The binder covered a largely helical surface of an AbiV family abortive infection protein from Stenotrophomonas, a stretch that mixes aromatic and aliphatic side chains with charged ones.

Target sequence: MDLKPEITARVRCFIKGAEMIHFNAAALYREALILRAAGAFARASVLHQISMEECSKVDTIGAVVVSILAGQEVDEASLTKNFRDHKAKNYANAYNAEPTDEEHSARERRDWEAAQAAFRKFQKDFHKSMNDIKKAGLYVDYNDGTFSAPVDTVNEAMSIACMQLNADFLRRGEDFIRLMKRIGAEPDRYAKAFLAFFSNTEAMRLKDELDAEAIVQAIVEQMRHQLGGSG

The starting design was an 88-residue minibinder with three helices and an aspartate-rich tail at each end.

Starting sequence: DDDDDDDDDDYELIVQLENAAQVLLDSARIAKDSGDFDDFADAFKEIVTVVARAISAGTDPAKIRRKLKFALFRVLVILNRGDDDDDD

In silico complex, binder last:
């Protein structure tokens, strides 16, 4: 069944928006390299942090595209709010960072409460670190009787760490854009796959859990065939 | 709005769903690298199991779909990495 033209146009509009956002994130990275070459490590770190915030928007648009093609409602007011919320963007990016050893160990033990607690702690610490670097890289601050300028707080080593982290987010963003371009080229194919995924998940709600393995195998094989992932 | 409903009675089941989604993501990377989908199938079974528990416990399906849409997109990114290019 073919999607209505307005749905396809809406999806392609979001995909184009994701391309614009990723281009902007990459531009911020390149501008940070110019600042680093001039020795402006604090400012370079700020641009890297803002670039990573832009990368979170690409991930969010990916979820919006899935929702539209699966026939689900899209909360555009929430999207607009999230684009403007630094905490929301840092919290979203934590999902794409490498898990801490604590989180990894808890998952290996299947201690899901401990794993989630470790992730929530990391999520909060990640946001605090990103926000602290941004503030330290921009403002003269006063604390405990001492003024500190950005050059006193954000050194070259910290700036290089920001650069490396941002590069990782940008590379992941390239993969996101590549997939979205494929989706935009074949929206009916992906809509069929997304509808099948969510429909089979909800069908499992109505069936005995003992049959779950057979349904999972069928879904995995369907995803392989419909999405071209033969490996 | 997406983050404001984490204090509901279904908090523990949503936590389980998020953890299962992360395991699915990790296993997708293994499947892409090795061609072995056994861990991915097991992780997907766990997601379906947690979803069934959450729905049975009265969790709003919209909350479940909200979490799953990010997981699905991210898994697809991994599984499609480098598929249609010999050099890009």
């Amino acid at each position: 069944m073919d999607l209505k033209p307005e749905i396809t146009a809406r999806v392609r509009c979001f995909i184009k928006g994701a391309e614009m956002i990723h281009f902007n994130a990459a531009a911020l990275y390149r501008e940070a390299l110019i600042l680093r070459a001039a020795g402006a490590f604090a400012r370079a770190s700020v641009l890297h942090q803002i670039s990573m915030e832009e990368c979170s928007k690409v991930d969010t648009i990916g979820a919006v595209v899935v929702s539209i093609l699966a026939g689900q409602e899209v909360d555009e007011a929430s999207l607009t709010k999230n684009f403007r919320d630094h905490k929301a963007k840092n919290y979203a990016n934590a999902y794409n960072a490498e898990p801490t050893d604590e989180e990894h160990s808890a998952r290996e033990r299947r201690d899901w409460e401990a794993a989630q607690a470790a992730f929530r702690k990391f999520q909060k610490d990640f946001h605090k670190s990103m926000n602290d670097i941004k503030k330290a890289g921009l403002y003269v601050d006063y604390n405990d009787g001492t003024f500190s300028a950005p050059v006193d707080t954000v050194n070259e080593a910290m700036s290089i760490a920001c650069m490396q982290l941002n590069a990782d987010f940008l590379r992941r963003g390239e993969d996101f854009i590549r997939l979205m371009k494929r989706i935009g080229a074949e929206p009916d194919r992906y809509a069929k796959a997304f509808l099948a995924f969510f429909s089979n998940t909800e069908a499992m709600r109505l069936k005995d859990e003992l049959d779950a393995e057979a349904i999972v195998q069928a879904i995995v094989e369907q995803m392989r065939h419909q999405l071209g992932g033969s490996g | 709005d997406d983050d404001d409903d984490d204090d509901d009675d279904d908090y523990e089941l949503i936590v389980q769903l998020e953890n299962a989604a992360q395991v699915l993501l990790d296993s997708a990377r293994i499947a892409k690298d090795s061609g072995d989908f056994d861990d991915f199938a097991d992780a997907f079974k766990e997601i379906v199991t947690v979803v069934a528990r959450a729905i049975s416990a009265g969790t709003d399906p919209a909350k479940i779909r909200r979490k799953l849409k990010f997981a699905l997109f991210r898994v697809l990114v991994i599984l499609n990495r480098g598929d249609d290019d010999d050099d890009d």

All the structures and binding effects described here were predicted by a model, and none was measured at the bench. Each round made one or two swaps in the reference, meaning the best design up to that point.

## Round 1: V15Q+Q22R

On binder helix 1, V15 rested against target Q116, and Q22 against target R107. What V15Q+Q22R produced was tighter predicted binding, and it became the reference.

Q15 only grazed the target, but R22 formed a salt bridge with target E103, hydrogen-bonded to the Y95 backbone and lay against Y95 and F119. That probably outweighed having the target's positive R107 nearby, though neither swap was tested alone.

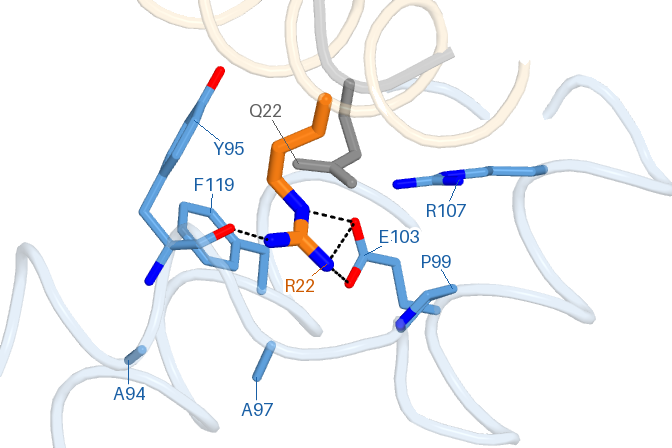
Q22R, with the old side chain gray, the new one orange and target residues including Y95, E103, R107 and F119 blue. These views use one predicted model apiece and draw its polar contacts as dashes; only those that persist from model to model count as bonds in the text.

## Round 2: R29G

Farther along helix 1, R29 hydrogen-bonded to the backbone of target N96. For R29G, predicted binding was lower, and the reference stood.

The model could not place this variant reliably. Glycine has no side chain to make that bond and tends to loosen helices, so either effect may have contributed.

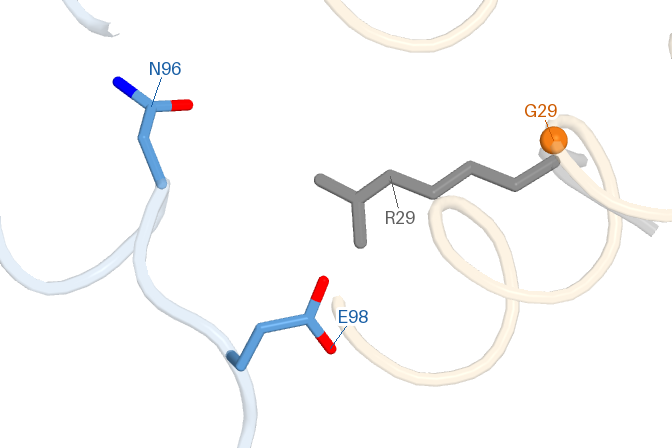
R29G beside target N96 and E98.

## Round 3: D3P

D3, in the binder's N-terminal tail, had no lasting contact with the target. The D3P variant was predicted to associate about as readily as the reference and was not kept.

Proline found no partner either, which suggests that this position lay outside the interface.

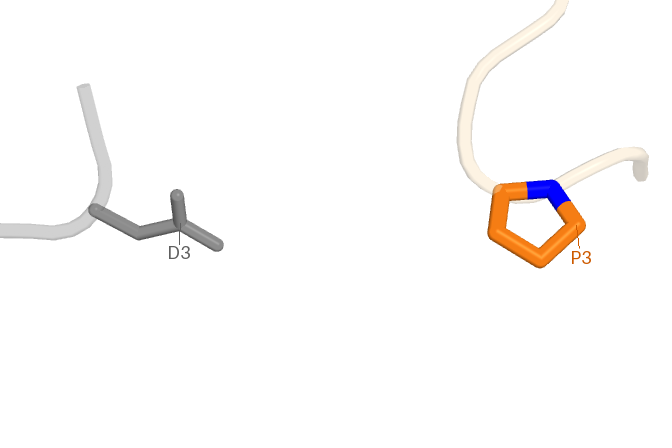
D3P, with the old binder laid onto the new pose and no target residue near enough to draw.

## Round 4: D3Q+L72K

The same tail position changed together with L72, which sat on helix 3 against target F194 and F197. With D3Q+L72K, modelled binding deteriorated sharply, and the pair was dropped.

No dependable pose emerged. Since position 3 had tolerated proline, the likelier cause was lysine's charge among the target's aromatic rings.

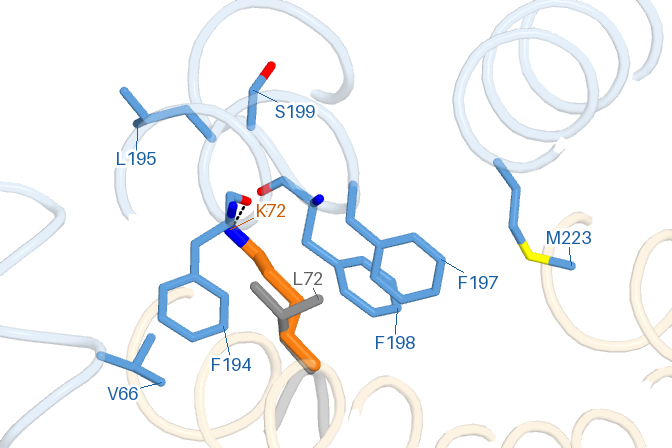
L72K among target residues including F194, F197 and F198.

## Round 5: K69Y

K69, on helix 3, lay across target A63 and V66 and hydrogen-bonded to S67. What K69Y yielded was stronger computed binding, so it was carried forward.

Tyrosine still touched all three and also reached target Q72 and F198. Its broad ring and polar tip seemed to suit this partly polar patch better than a flexible, charged chain.

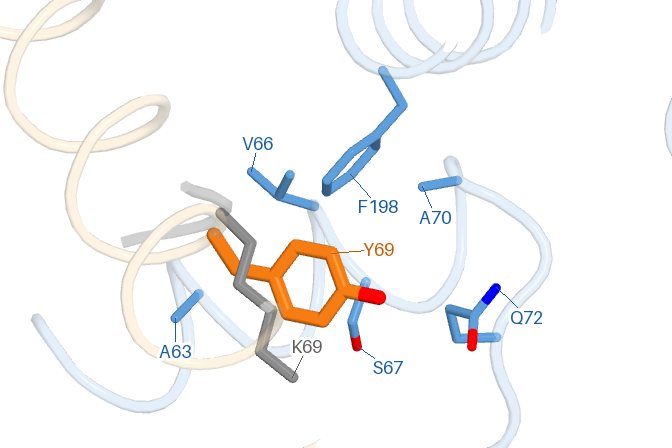
K69Y with target A63, V66, S67, A70, Q72 and F198.

## Round 6: L68K

The neighbouring binder residue, L68, leaned on target F198. For L68K, predicted binding was far lower, and leucine stayed.

The variant had no trustworthy placement on the target. Presumably lysine paid heavily for shedding water in a spot that suited a hydrocarbon side chain.

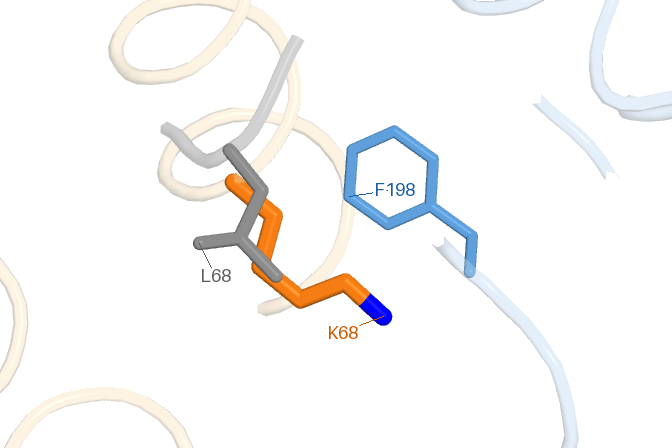
L68K next to target F198.

## Round 7: D84G

In the binder's C-terminal tail, D84 touched target R178 and formed a salt bridge with R182. The D84G variant was expected to associate less readily than the reference and was set aside.

Glycine held neither arginine, and binder helix 2 also lost contacts with target T201 and R205. The acid had probably helped tether the tail to this basic patch.

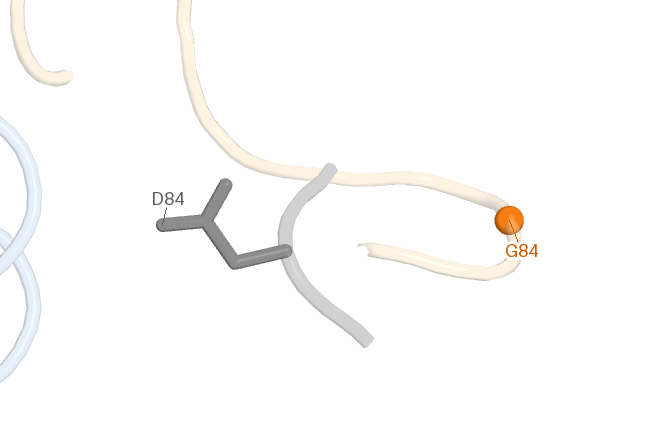
D84G, with the old binder superimposed on the new pose and no target residue within drawing range.

## Round 8: A52S+L76A

A52 on helix 2 met target R205, while L76 on helix 3 nestled against target F194 and L227. Relative to the reference, computed binding deteriorated with A52S+L76A, and neither swap was kept.

S52 only brushed R205, and A76 scarcely reached target L179 and L227. Shortening the leucine plausibly left a hydrophobic gap, but both sites lost packing and their contributions could not be separated.

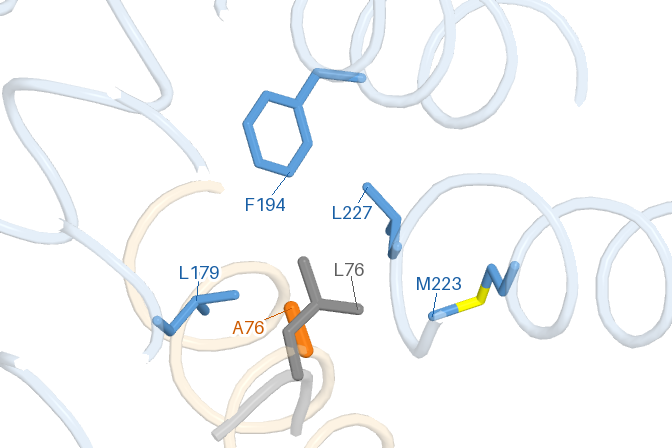
L76A with target L179, F194, M223 and L227.

## Round 9: Y69F

Binder Y69 spanned target A63, V66, S67, Q72 and F198. What Y69F gave was weaker predicted binding, so tyrosine remained.

Phenylalanine touched the same residues, so the local contacts did not explain the drop, although packing on target R178 and R205 was lost elsewhere. The hydroxyl may suit the polar rim around target S67 and Q72.

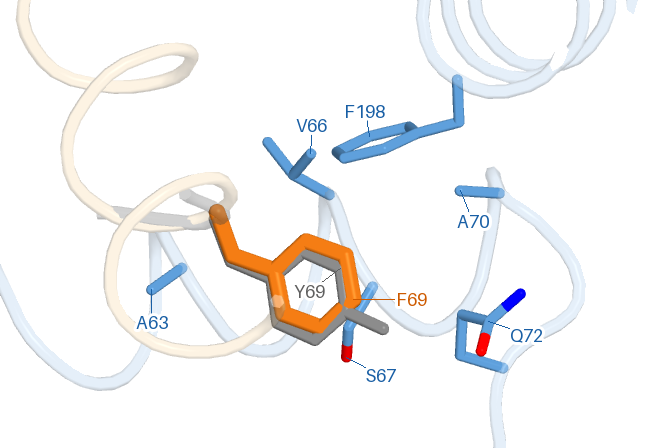
Y69F with target A63, V66, S67, A70, Q72 and F198.

## Round 10: R66Q

R66, on helix 3, made only glancing contact with target N82. For R66Q, modelled binding was much lower, and the swap was discarded.

Q66 had no persistent contact, and binder F44 and V48 lost their hold on target T201 and R205, respectively. Those changes hardly accounted for so large a loss. The arginine may have mattered through long-range electrostatics or the binder's own fold.

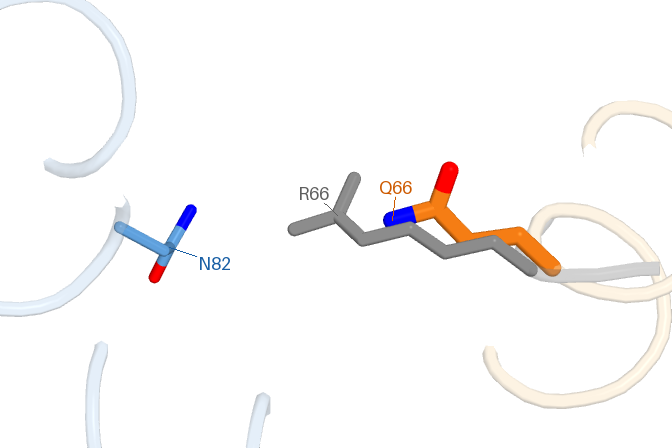
R66Q near target N82.

## Round 11: F70Q

F70, also on helix 3, covered target D59, T60 and A63. The F70Q variant was predicted to associate more readily than the reference and replaced it.

Glutamine stayed against A63 and hydrogen-bonded to both the side chain and the backbone of D59. A neutral amide can satisfy polar groups that a phenyl ring merely covers, which likely explained the gain.

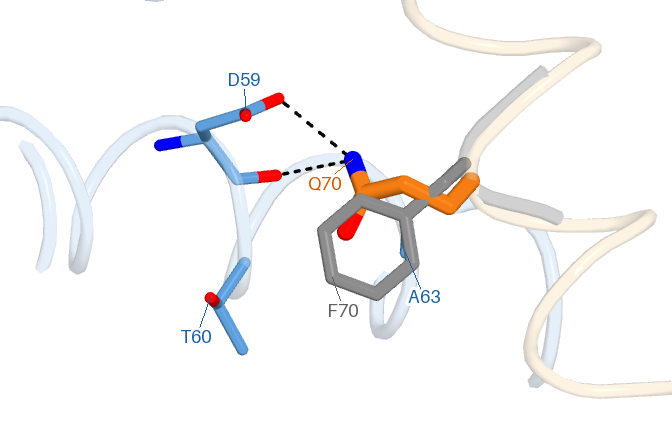
F70Q facing target D59, T60 and A63.

## Round 12: Q70E+L79Y

Binder Q70 held those bonds to target D59, and L79, late in helix 3, rested on target M223 and L227. With Q70E+L79Y, predicted binding fell steeply, leaving the reference in place.

E70 retained only its contact with target A63, and Y79 just skimmed target R224. A carboxylate would be expected to repel D59, and tyrosine may have fitted the leucine's site poorly. Either could have driven the loss.

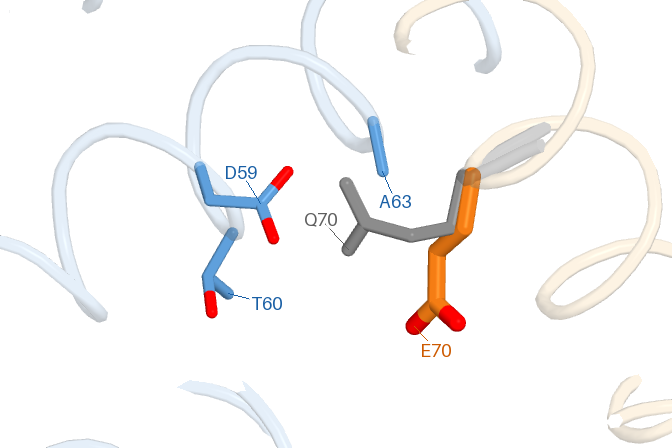
Q70E facing target D59, T60 and A63.

## Round 13: F73H+L79I

F73 on helix 3 filled a pocket lined by target G62, V66, F176, L179 and M180, while binder L79 lay by target M223. What F73H+L79I produced was far weaker computed binding, and it went no further.

The model settled on no convincing complex. A polar histidine in that greasy pocket was the more obvious suspect, but position 79 was never changed alone and could not be cleared.

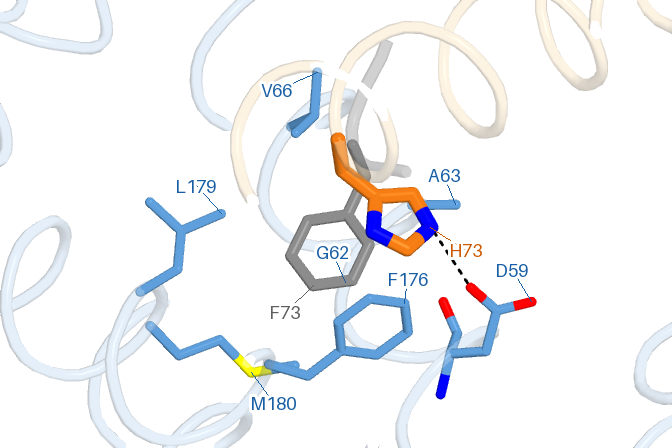
F73H among target residues including G62, V66, F176, L179 and M180.

## Round 14: R74L

R74, on helix 3, formed a salt bridge with target D59 and lay against Y95. For R74L, predicted binding was far lower, so arginine was retained.

Leucine touched target Y95 and F176, but the salt bridge vanished, as did the backbone hydrogen bonds from binder A21 and R22 to Y95. Hydrophobic contact apparently could not replace this polar network.

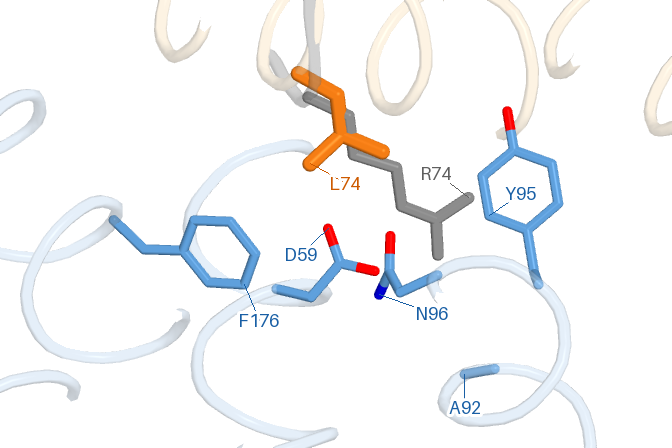
R74L with target D59, A92, Y95, N96 and F176.

## Round 15: N19F+G82P

N19 on helix 1 touched target Q116, whereas G82, in the loop after helix 3, had no steady partner. The N19F+G82P variant associated more readily in the model and became the reference.

F19 spread over target A115, Q116 and F119, P82 met target R178, and binder Q15 and E18 gained contacts with target R120. Extra buried surface and a stiffer loop were both plausible causes, and the pairing left the credit undecided.

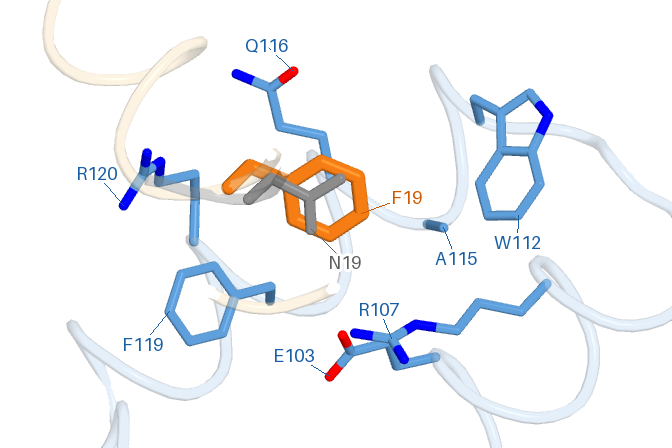
N19F among target residues including W112, A115, Q116, F119 and R120.

## Round 16: L72F

Binder L72 now sat among target F194, F197, F198 and M223. With L72F, predicted binding persisted essentially unchanged, and the reference was kept.

The ring additionally reached target V66 and L227. Leucine had probably filled the site well enough that more contact added little.

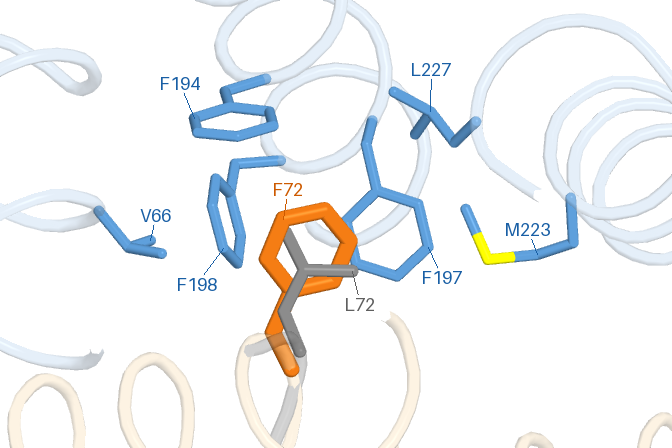
L72F with target V66, F194, F197, F198, M223 and L227.

## Round 17: L72A

The same leucine, in its cluster of target phenylalanines and M223, was changed to alanine. What L72A brought was weaker modelled binding, and it was not adopted.

Alanine reached only target F194, and the contacts of binder helix 2 shifted. Taken with the other swaps here, this suggested that the site needed hydrophobic bulk.

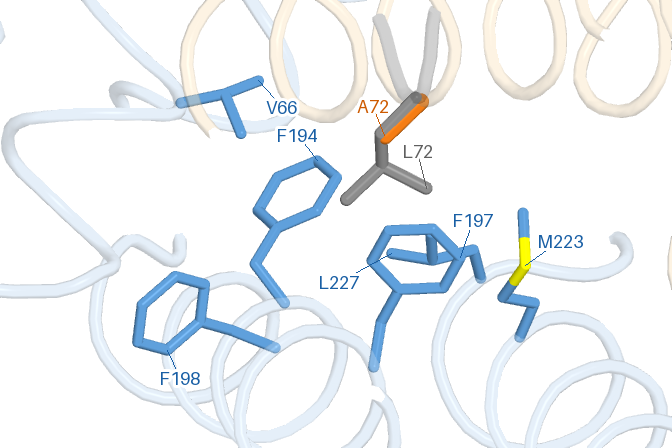
L72A with target V66, F194, F197, F198, M223 and L227.

## The best design and what the target favors

The best design was the round 15 reference, carrying V15Q+N19F+Q22R+K69Y+F70Q+G82P. It was predicted to bind far better than the start, with a confidently modelled interface.

Final sequence: DDDDDDDDDDYELIQQLEFAARVLLDSARIAKDSGDFDDFADAFKEIVTVVARAISAGTDPAKIRRKLYQALFRVLVILNRPDDDDDD

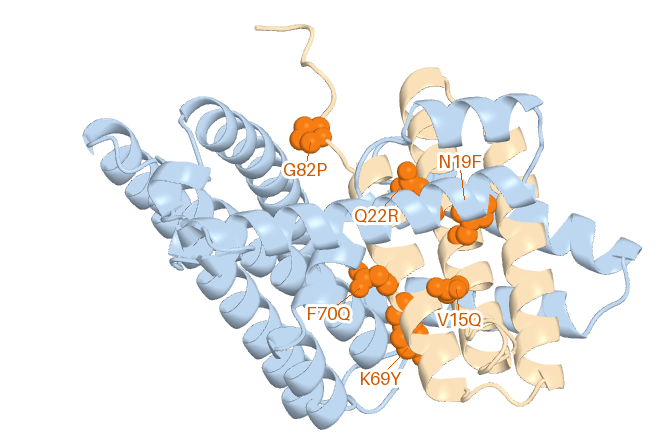
The whole final complex, with the target pale blue, the binder pale orange and the side chains that differ from the start as orange spheres.

The predictions favored a hydrophobic core on binder helix 3, with leucine at 68 and leucine or phenylalanine at 72 against the target's phenylalanine cluster. Binder F73, L76 and L79 extended that core, although they were only changed in paired swaps. Binder F37, F40, F44 and V48 added packing that was never tested.

Around the core, the model preferred matched polar chemistry: tyrosine at binder position 69, and a neutral amide at 70 with arginine at 74, both engaging target D59. It also favored keeping binder R29 for the target's N96 backbone, D84 for the target's arginines, and R66 for reasons that remained unclear. Arginine at 22 and phenylalanine at 19 made persuasive contacts, but each arrived with a companion swap.

By these predictions, the things to avoid were lysine in the hydrophobic core, trimming its leucines to alanine, and removing the charged side chains around it. Histidine at binder position 73 and an acid facing target D59 were probably unwelcome too.